# Nanobody substitutions against a DUF7673 protein

The target is a DUF7673 domain-containing protein from Pseudomonadota.

Target sequence: MIPGTSATTPPQRRPVILHVSFDEAGAAIGRLLAIAMPPTRAAETGASWKVADFLLAWWNGDECGHFPIIHLCNVDAVIAEDMLTIMAYLAQESTTYADAWGYRDAMGDLWVRYRGDPAEAV

Starting nanobody, numbered sequentially along its chain: EVQLVESGGGVVQPGRSLRLSCAASGFTLSRYSMHWVRQAPGKGLEWIGNIKTTGSTNYNPSLKSLVTISRDDSTNTLYLQMNSLRAEDTAIYYCAREKFPGPGPDSITFDSWGKGTLVTVSS

Here is the predicted structure of the unmutated complex.
Amino acid sequence: MIPGTSATTPPQRRPVILHVSFDEAGAAIGRLLAIAMPPTRAAETGASWKVADFLLAWWNGDECGHFPIIHLCNVDAVIAEDMLTIMAYLAQESTTYADAWGYRDAMGDLWVRYRGDPAEAV
Amino acid sequence: EVQLVESGGGVVQPGRSLRLSCAASGFTLSRYSMHWVRQAPGKGLEWIGNIKTTGSTNYNPSLKSLVTISRDDSTNTLYLQMNSLRAEDTAIYYCAREKFPGPGPDSITFDSWGKGTLVTVSS
Repeated sequence: MIPGTSATTPPQRRPVILHVSFDEAGAAIGRLLAIAMPPTRAAETGASWKVADFLLAWWNGDECGHFPIIHLCNVDAVIAEDMLTIMAYLAQESTTYADAWGYRDAMGDLWVRYRGDPAEAV
Repeated sequence: EVQLVESGGGVVQPGRSLRLSCAASGFTLSRYSMHWVRQAPGKGLEWIGNIKTTGSTNYNPSLKSLVTISRDDSTNTLYLQMNSLRAEDTAIYYCAREKFPGPGPDSITFDSWGKGTLVTVSS
């Protein structure tokens, strides 16, 4: 029952992550923020909520919530591509947050909309 | 409106313990990372520690054996327990609210402060 030692060399690892520039990642973040922050709450879609979960999980997953990976299957392909673009950038770089592109205030607004304290009514 | 009010300060003998309170109103305390900061006479601000929305705490390494931060969600009150007080612990003690639960210490912004409570450690 105990698995034996494999005698074969595993296939060589093939890099599949395309290089993503700082500007490309920034543009993807901006497009995702626009989807998560439509002009009214009534215009929010299931994609809006999933994008908000993605961005906030990246920003501070311990305090701002999580993003189930299966949701990549539940958004339009162009949205999933932007999520993957950001993840590809993050895989190639040191620890970086949306703040590095100047999006800190936008991320704060996102947090207020999707995680805000009801006791602080607008 | 958001308000933070510290209390519990006063004159205390060296070696004693003291518990400070920070009463919060206008917001739900457990939804924010909350911090204690102090300022000794003639000195700059010194960070004591925080309690995150998860309940986990972080402390200034130089103080970690002497202080404990906790909160009571039912009374919306933050606490700082200080033990084995020394003369160098004489300071004004402030509680402060972190604006967003953003990433890392380099992005911490405080948007509300209390007026402070004075602790004097004196024989």

All structures and binding effects here come from computation rather than measurement.

## 1. Thr54→Val

Is the CDR2 variant Thr54→Val predicted to bind more poorly than the starting template?

Result: Yes, more poorly. Binder Thr54 only grazes target Asp62 and Glu63, and the valine design has no reliable pose. A polar group may suit this acidic edge, but such sparse contacts leave the cause unclear.

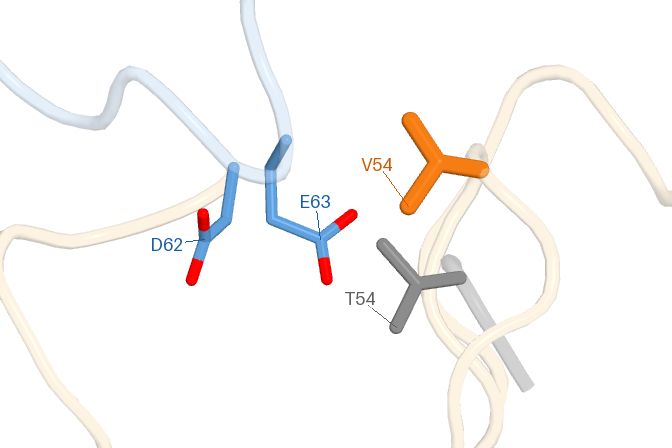
Thr54→Val beside target Asp62 and Glu63, with the old side chain gray, the new one orange and target residues blue. Throughout, dashed lines are the polar contacts of just the one model drawn; the text counts only contacts that most of the models share.

## 2. Tyr32→Gly and Ser107→Phe

What is the binding outcome of Tyr32→Gly in CDR1 with Ser107→Phe in CDR3?

Result: Predicted binding is impaired. Binder Tyr32 rests against target Trp111 and hydrogen-bonds to Glu120, while binder Ser107's backbone bonds to target Arg104. The design cannot be placed confidently; either the missing tyrosine ring or phenylalanine's bulk could be responsible.

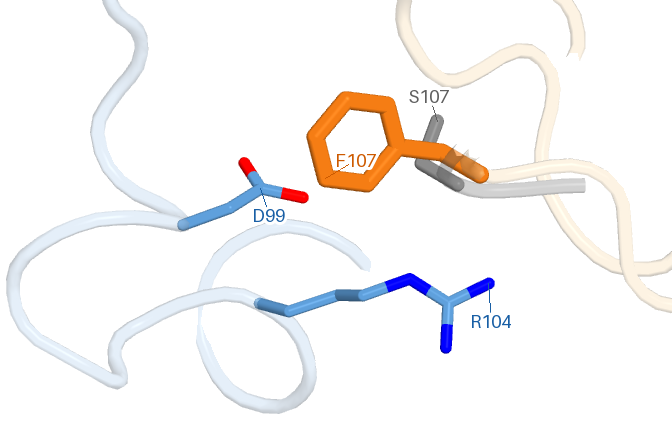
Ser107→Phe with target Asp99 and Arg104.

## 3. Arg31→Gln and Pro103→Ser

True or false: Arg31→Gln in CDR1 with Pro103→Ser in CDR3 changes binding very little?

Result: False; modelled binding deteriorates sharply. Binder Arg31 forms a salt bridge with target Asp117 and hydrogen-bonds to the backbone of Arg115 and Gly116. Binder Pro103 lies against target Trp59 and Tyr97. No dependable pose emerges, perhaps because charge and nonpolar packing are lost together.

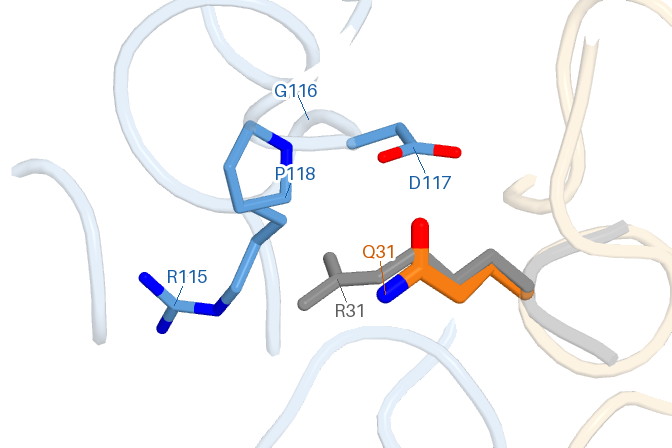
Arg31→Gln with target Arg115, Gly116, Asp117 and Pro118.

## 4. Ser107→Asp

Does Ser107→Asp in CDR3 make a better or a worse binder?

Result: Neither; predicted binding stays comparable, and the template keeps serine. Aspartate retains the backbone hydrogen bond to target Arg104 and adds packing against it. Despite their opposite charges, no salt bridge appears, which may explain the lack of benefit.

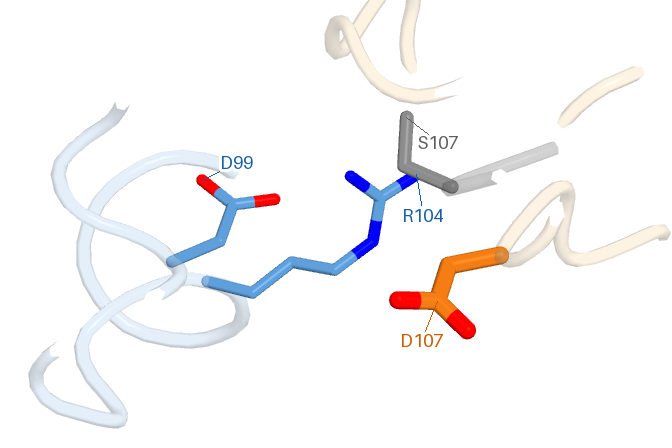
Ser107→Asp with target Asp99 and Arg104.

## 5. Lys52→Asp and Gly102→Tyr

Is the design with Lys52→Asp in CDR2 and Gly102→Tyr in CDR3 a poorer binder than the template?

Result: Yes, it is predicted to be far poorer. Binder Lys52 leans on target Glu63, and binder Gly102 brushes target Trp59, Asn60 and Arg104. Aspartate could repel the glutamate and tyrosine could crowd the loop, but there is no trustworthy pose to check.

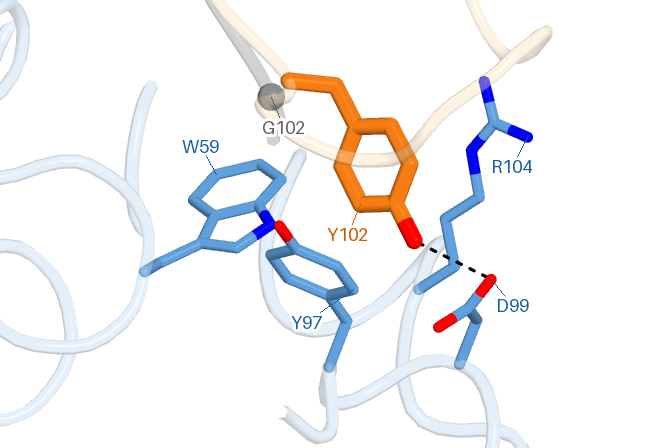
Gly102→Tyr with target Trp59, Tyr97, Asp99 and Arg104.

## 6. Tyr32→Arg

How would you characterise the binding outcome of Tyr32→Arg in CDR1?

Result: Predicted binding improves, and this design becomes the template. Arginine preserves the packing against target Trp111 and replaces the hydrogen bond to Glu120 with a salt bridge. Its long stem and positive tip seem well matched to an aromatic ring beside an acid.

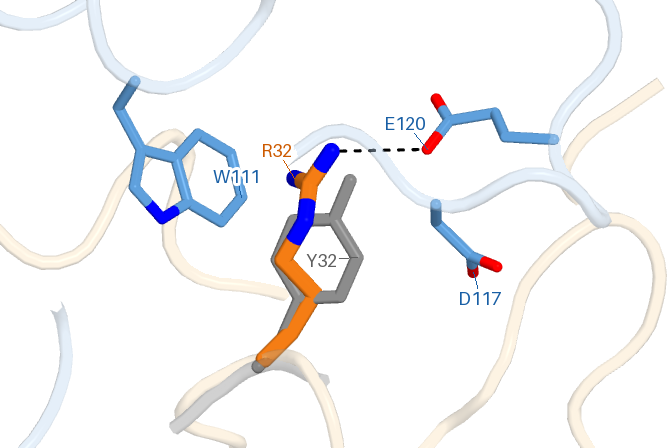
Tyr32→Arg with target Trp111, Asp117 and Glu120.

## 7. Phe100→Tyr and Pro103→Gly

True or false: the CDR3 pair Phe100→Tyr and Pro103→Gly leaves binding nearly unchanged?

Result: False; computed binding improves, and both substitutions carry forward. Binder Tyr100 keeps phenylalanine's contacts with target Trp59, Arg104 and Gly108, loses Trp111 and gains a hydrogen bond to Asp105. Binder Gly103, which has the amide hydrogen proline lacks, trades packing against target Trp59 and Tyr97 for a backbone-to-backbone bond with Trp59.

Elsewhere, binder Gly102 gains a backbone bond to target Arg104, while binder Arg31 loses its salt bridge. The new hydrogen bonds may outweigh the losses, but neither substitution can be credited alone.

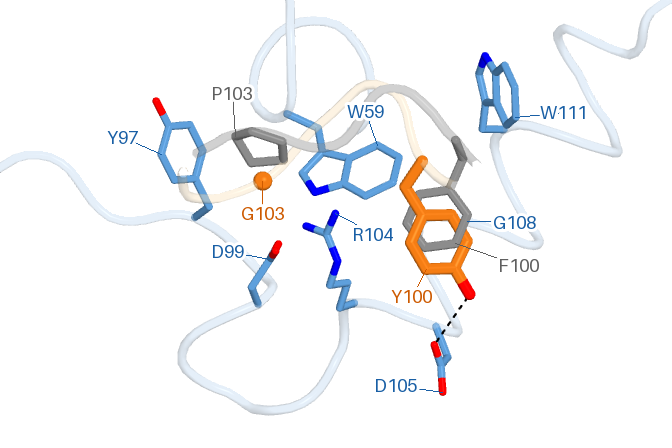
Phe100→Tyr and Pro103→Gly with target residues including Trp59, Tyr97, Asp105 and Trp111.

## 8. Thr54→Arg and Gly102→Asp

Do Thr54→Arg in CDR2 and Gly102→Asp in CDR3 give a better or a worse binder?

Result: A much worse one, by prediction. Binder Arg54 hydrogen-bonds to the backbone of target Asp62, which threonine scarcely reaches. Binder Asp102 swaps glycine's backbone bond to target Arg104 for a salt bridge and contacts Trp59 and Asn60, but sits near negatively charged Asp99. Binder Pro101 also loses its backbone bond to target Asn60. Repulsion and loop distortion plausibly outweigh the added contacts.

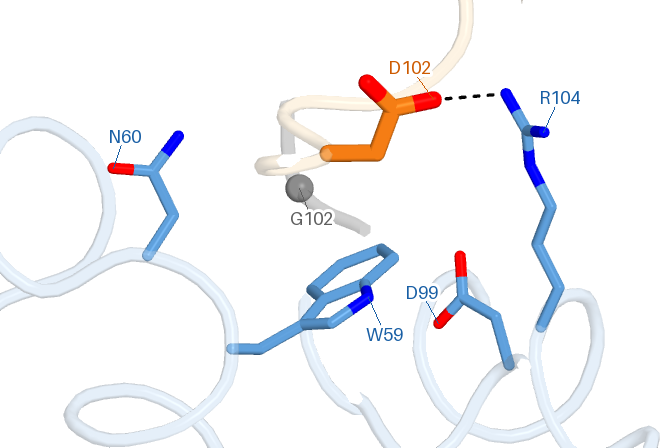
Gly102→Asp with target Trp59, Asn60, Asp99 and Arg104.

## 9. Arg31→Tyr and Ser107→Asp

Is the design with Arg31→Tyr in CDR1 and Ser107→Asp in CDR3 a poorer binder than the template?

Result: No, it is modelled as equivalent, and the template stands. Binder Tyr31 gives up arginine's hydrogen bond to target Gly116 but lies along Gly116, Asp117 and Pro118. Binder Asp107 keeps the backbone bond to target Arg104, loses serine's side-chain bond and approaches the like charge of target Asp99. Gains and losses may cancel, or each may be small.

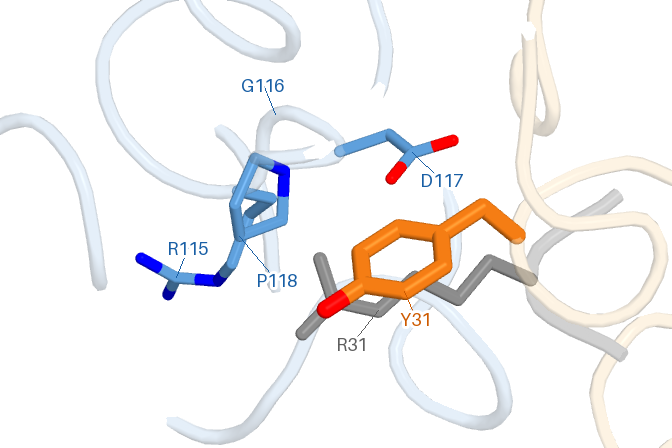
Arg31→Tyr with target Arg115, Gly116, Asp117 and Pro118.

## 10. Gly102→Thr

What is the binding outcome of Gly102→Thr in CDR3?

Result: Predicted binding is impaired, so glycine stays. Threonine gains contact with target Trp59 but forfeits the backbone hydrogen bond to Arg104. Its branched side chain may disfavor the loop shape that permits this bond.

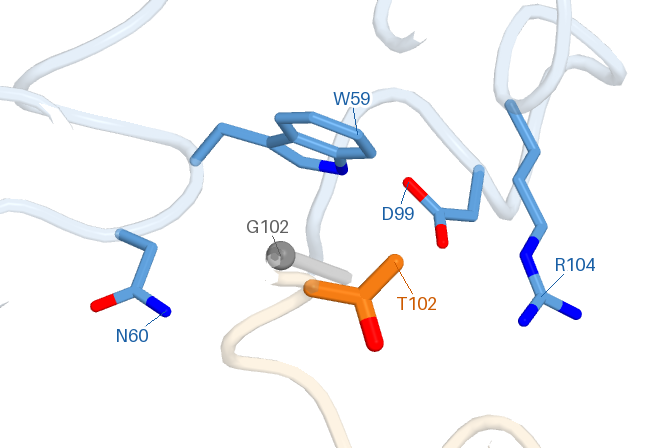
Gly102→Thr with target Trp59, Asn60, Asp99 and Arg104.

## 11. Gly103→Ala and Gly104→Asn

True or false: Gly103→Ala with Gly104→Asn, both in CDR3, hardly affects binding?

Result: False; predicted binding improves, and both enter the template. Binder Ala103 retains the backbone bond with target Trp59 and adds packing against Asn60 and Tyr97. Binder Asn104 rests on target Tyr97 and hydrogen-bonds to Asp99, which glycine only skims. Together, these small side chains appear to fill unused space, although binder Gly102 loses its bond to target Arg104.

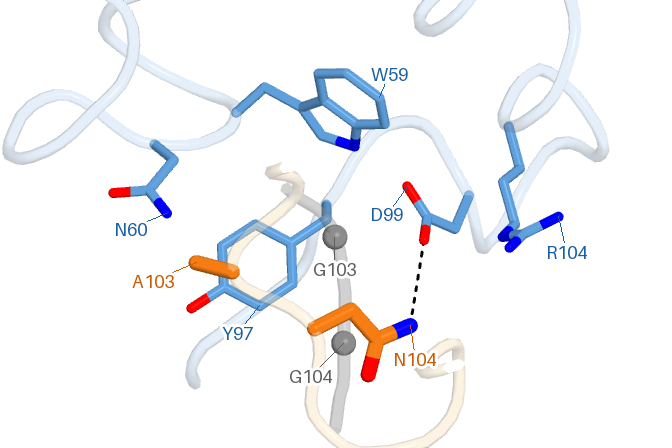
Gly103→Ala and Gly104→Asn with target Trp59, Asn60, Tyr97, Asp99 and Arg104.

## 12. Tyr100→Phe

Would you expect Tyr100→Phe in CDR3 to make a better or a worse binder?

Result: Neither; computed binding is comparable, and tyrosine stays. Both rings contact target Trp59, Arg104, Gly108 and Trp111. The hydroxyl makes no hydrogen bond to the target in this template, so the ring probably does the work.

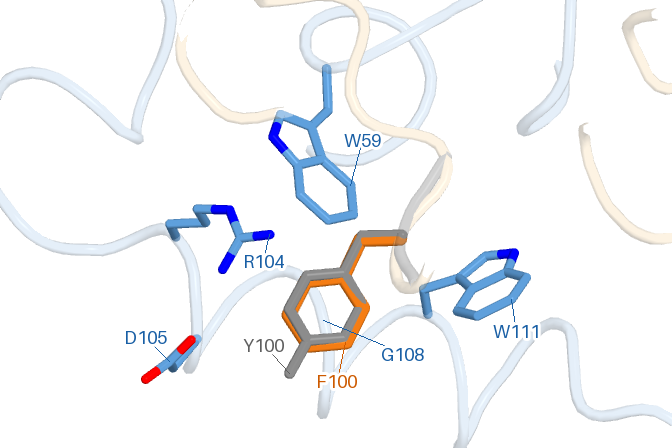
Tyr100→Phe with target Trp59, Arg104, Asp105, Gly108 and Trp111.

## 13. Gly102→Thr and Ala103→Pro

Is the CDR3 design with Gly102→Thr and Ala103→Pro a poorer binder than the template?

Result: No, it is predicted to be better, and both substitutions are kept. Binder Thr102, like the glycine it replaces, makes only glancing contact. Binder Pro103 sits against target Trp59 and Tyr97, giving up alanine's backbone bond. Binder Tyr100 gains a hydrogen bond to target Asp109, and binder Pro105 meets target Tyr97.

Proline may stiffen the loop favorably. Threonine may also cost less than in design 10, because glycine's bond to target Arg104 is already gone.

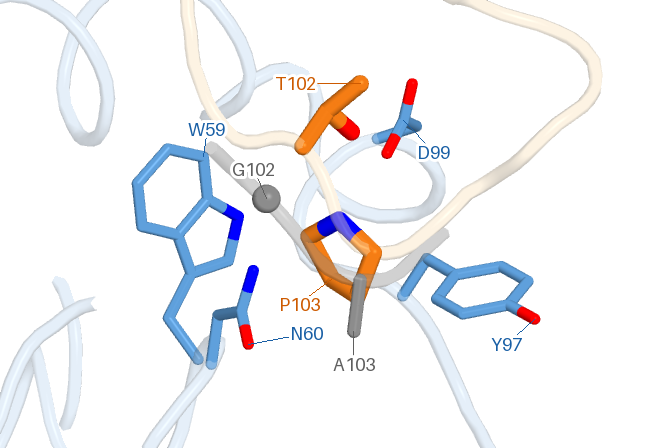
Gly102→Thr and Ala103→Pro with target Trp59, Asn60, Tyr97 and Asp99.

## 14. Arg97→His

How would you characterise the binding outcome of the framework substitution Arg97→His?

Result: Modelled binding is severely impaired, so arginine stays. Binder Arg97 forms a salt bridge with target Glu120, whereas the shorter, mostly neutral histidine makes no lasting contact. Binder Val2 also loses touch with target Glu120, and binder Asn104 loses its bond to target Asp99, suggesting that the bridge steadies the wider interface.

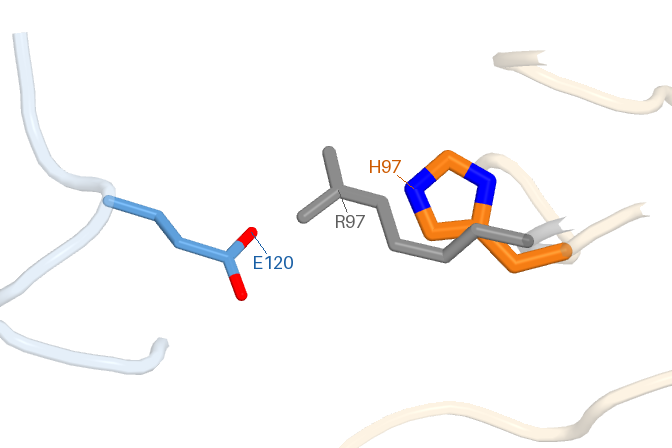
Arg97→His with target Glu120.

## 15. Arg31→Tyr and Pro101→Tyr

True or false: Arg31→Tyr in CDR1 with Pro101→Tyr in CDR3 changes binding very little?

Result: False; predicted binding deteriorates greatly, and the template stands. Binder Arg31 contacts target Gly116 and Asp117. Binder Pro101 nestles among target Trp59, Cys64 and Trp111, its backbone bonded to Asn60. The design has no reliable pose. Because Arg31→Tyr is tolerated in design 9, crowding at position 101 is the likelier cause, though it is not tested alone.

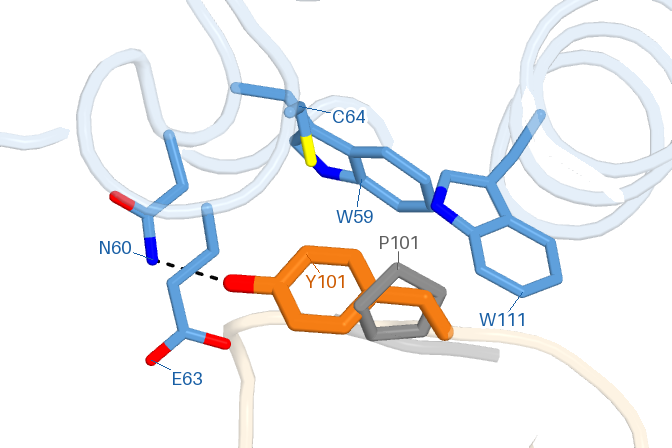
Pro101→Tyr with target Trp59, Asn60, Glu63, Cys64 and Trp111.

## What this target wants from a binder

Design 13 is the best overall and is predicted to bind far better than the start. It carries Tyr32→Arg, Phe100→Tyr, Gly102→Thr and Gly104→Asn.

Final sequence: EVQLVESGGGVVQPGRSLRLSCAASGFTLSRRSMHWVRQAPGKGLEWIGNIKTTGSTNYNPSLKSLVTISRDDSTNTLYLQMNSLRAEDTAIYYCAREKYPTPNPDSITFDSWGKGTLVTVSS

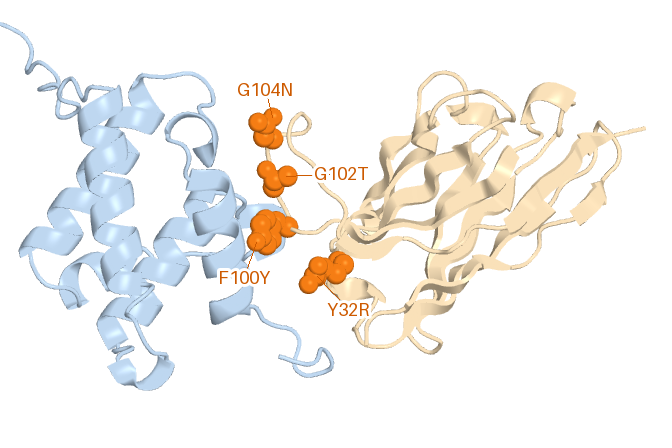
The final complex, with the target pale blue, the binder pale orange and side chains that differ from the start as orange spheres.

The predictions favor arginine at binder positions 32 and 97, both paired with target Glu120 and both supported by single substitutions. Hydrogen bonds from binder Thr28 to target Asp117, and from binder Ser33 and Thr53 to target Glu63, persist but are untested.

In CDR3, the predictions favor an aromatic ring at 100, compact prolines at 101 and 103 against the target's aromatic residues, and a small polar side chain such as asparagine at 104, facing target Asp99. Whether glycine or threonine suits 102 appears to depend on its neighbors, while positions 31 and 107 tolerate some change.

The predictions disfavor histidine at binder position 97 and valine at 54. Less certainly, since the evidence comes from paired substitutions, they also disfavor acids at 52 or 102, bulky rings at 101, 102 or 107, and removing the side chain at 32.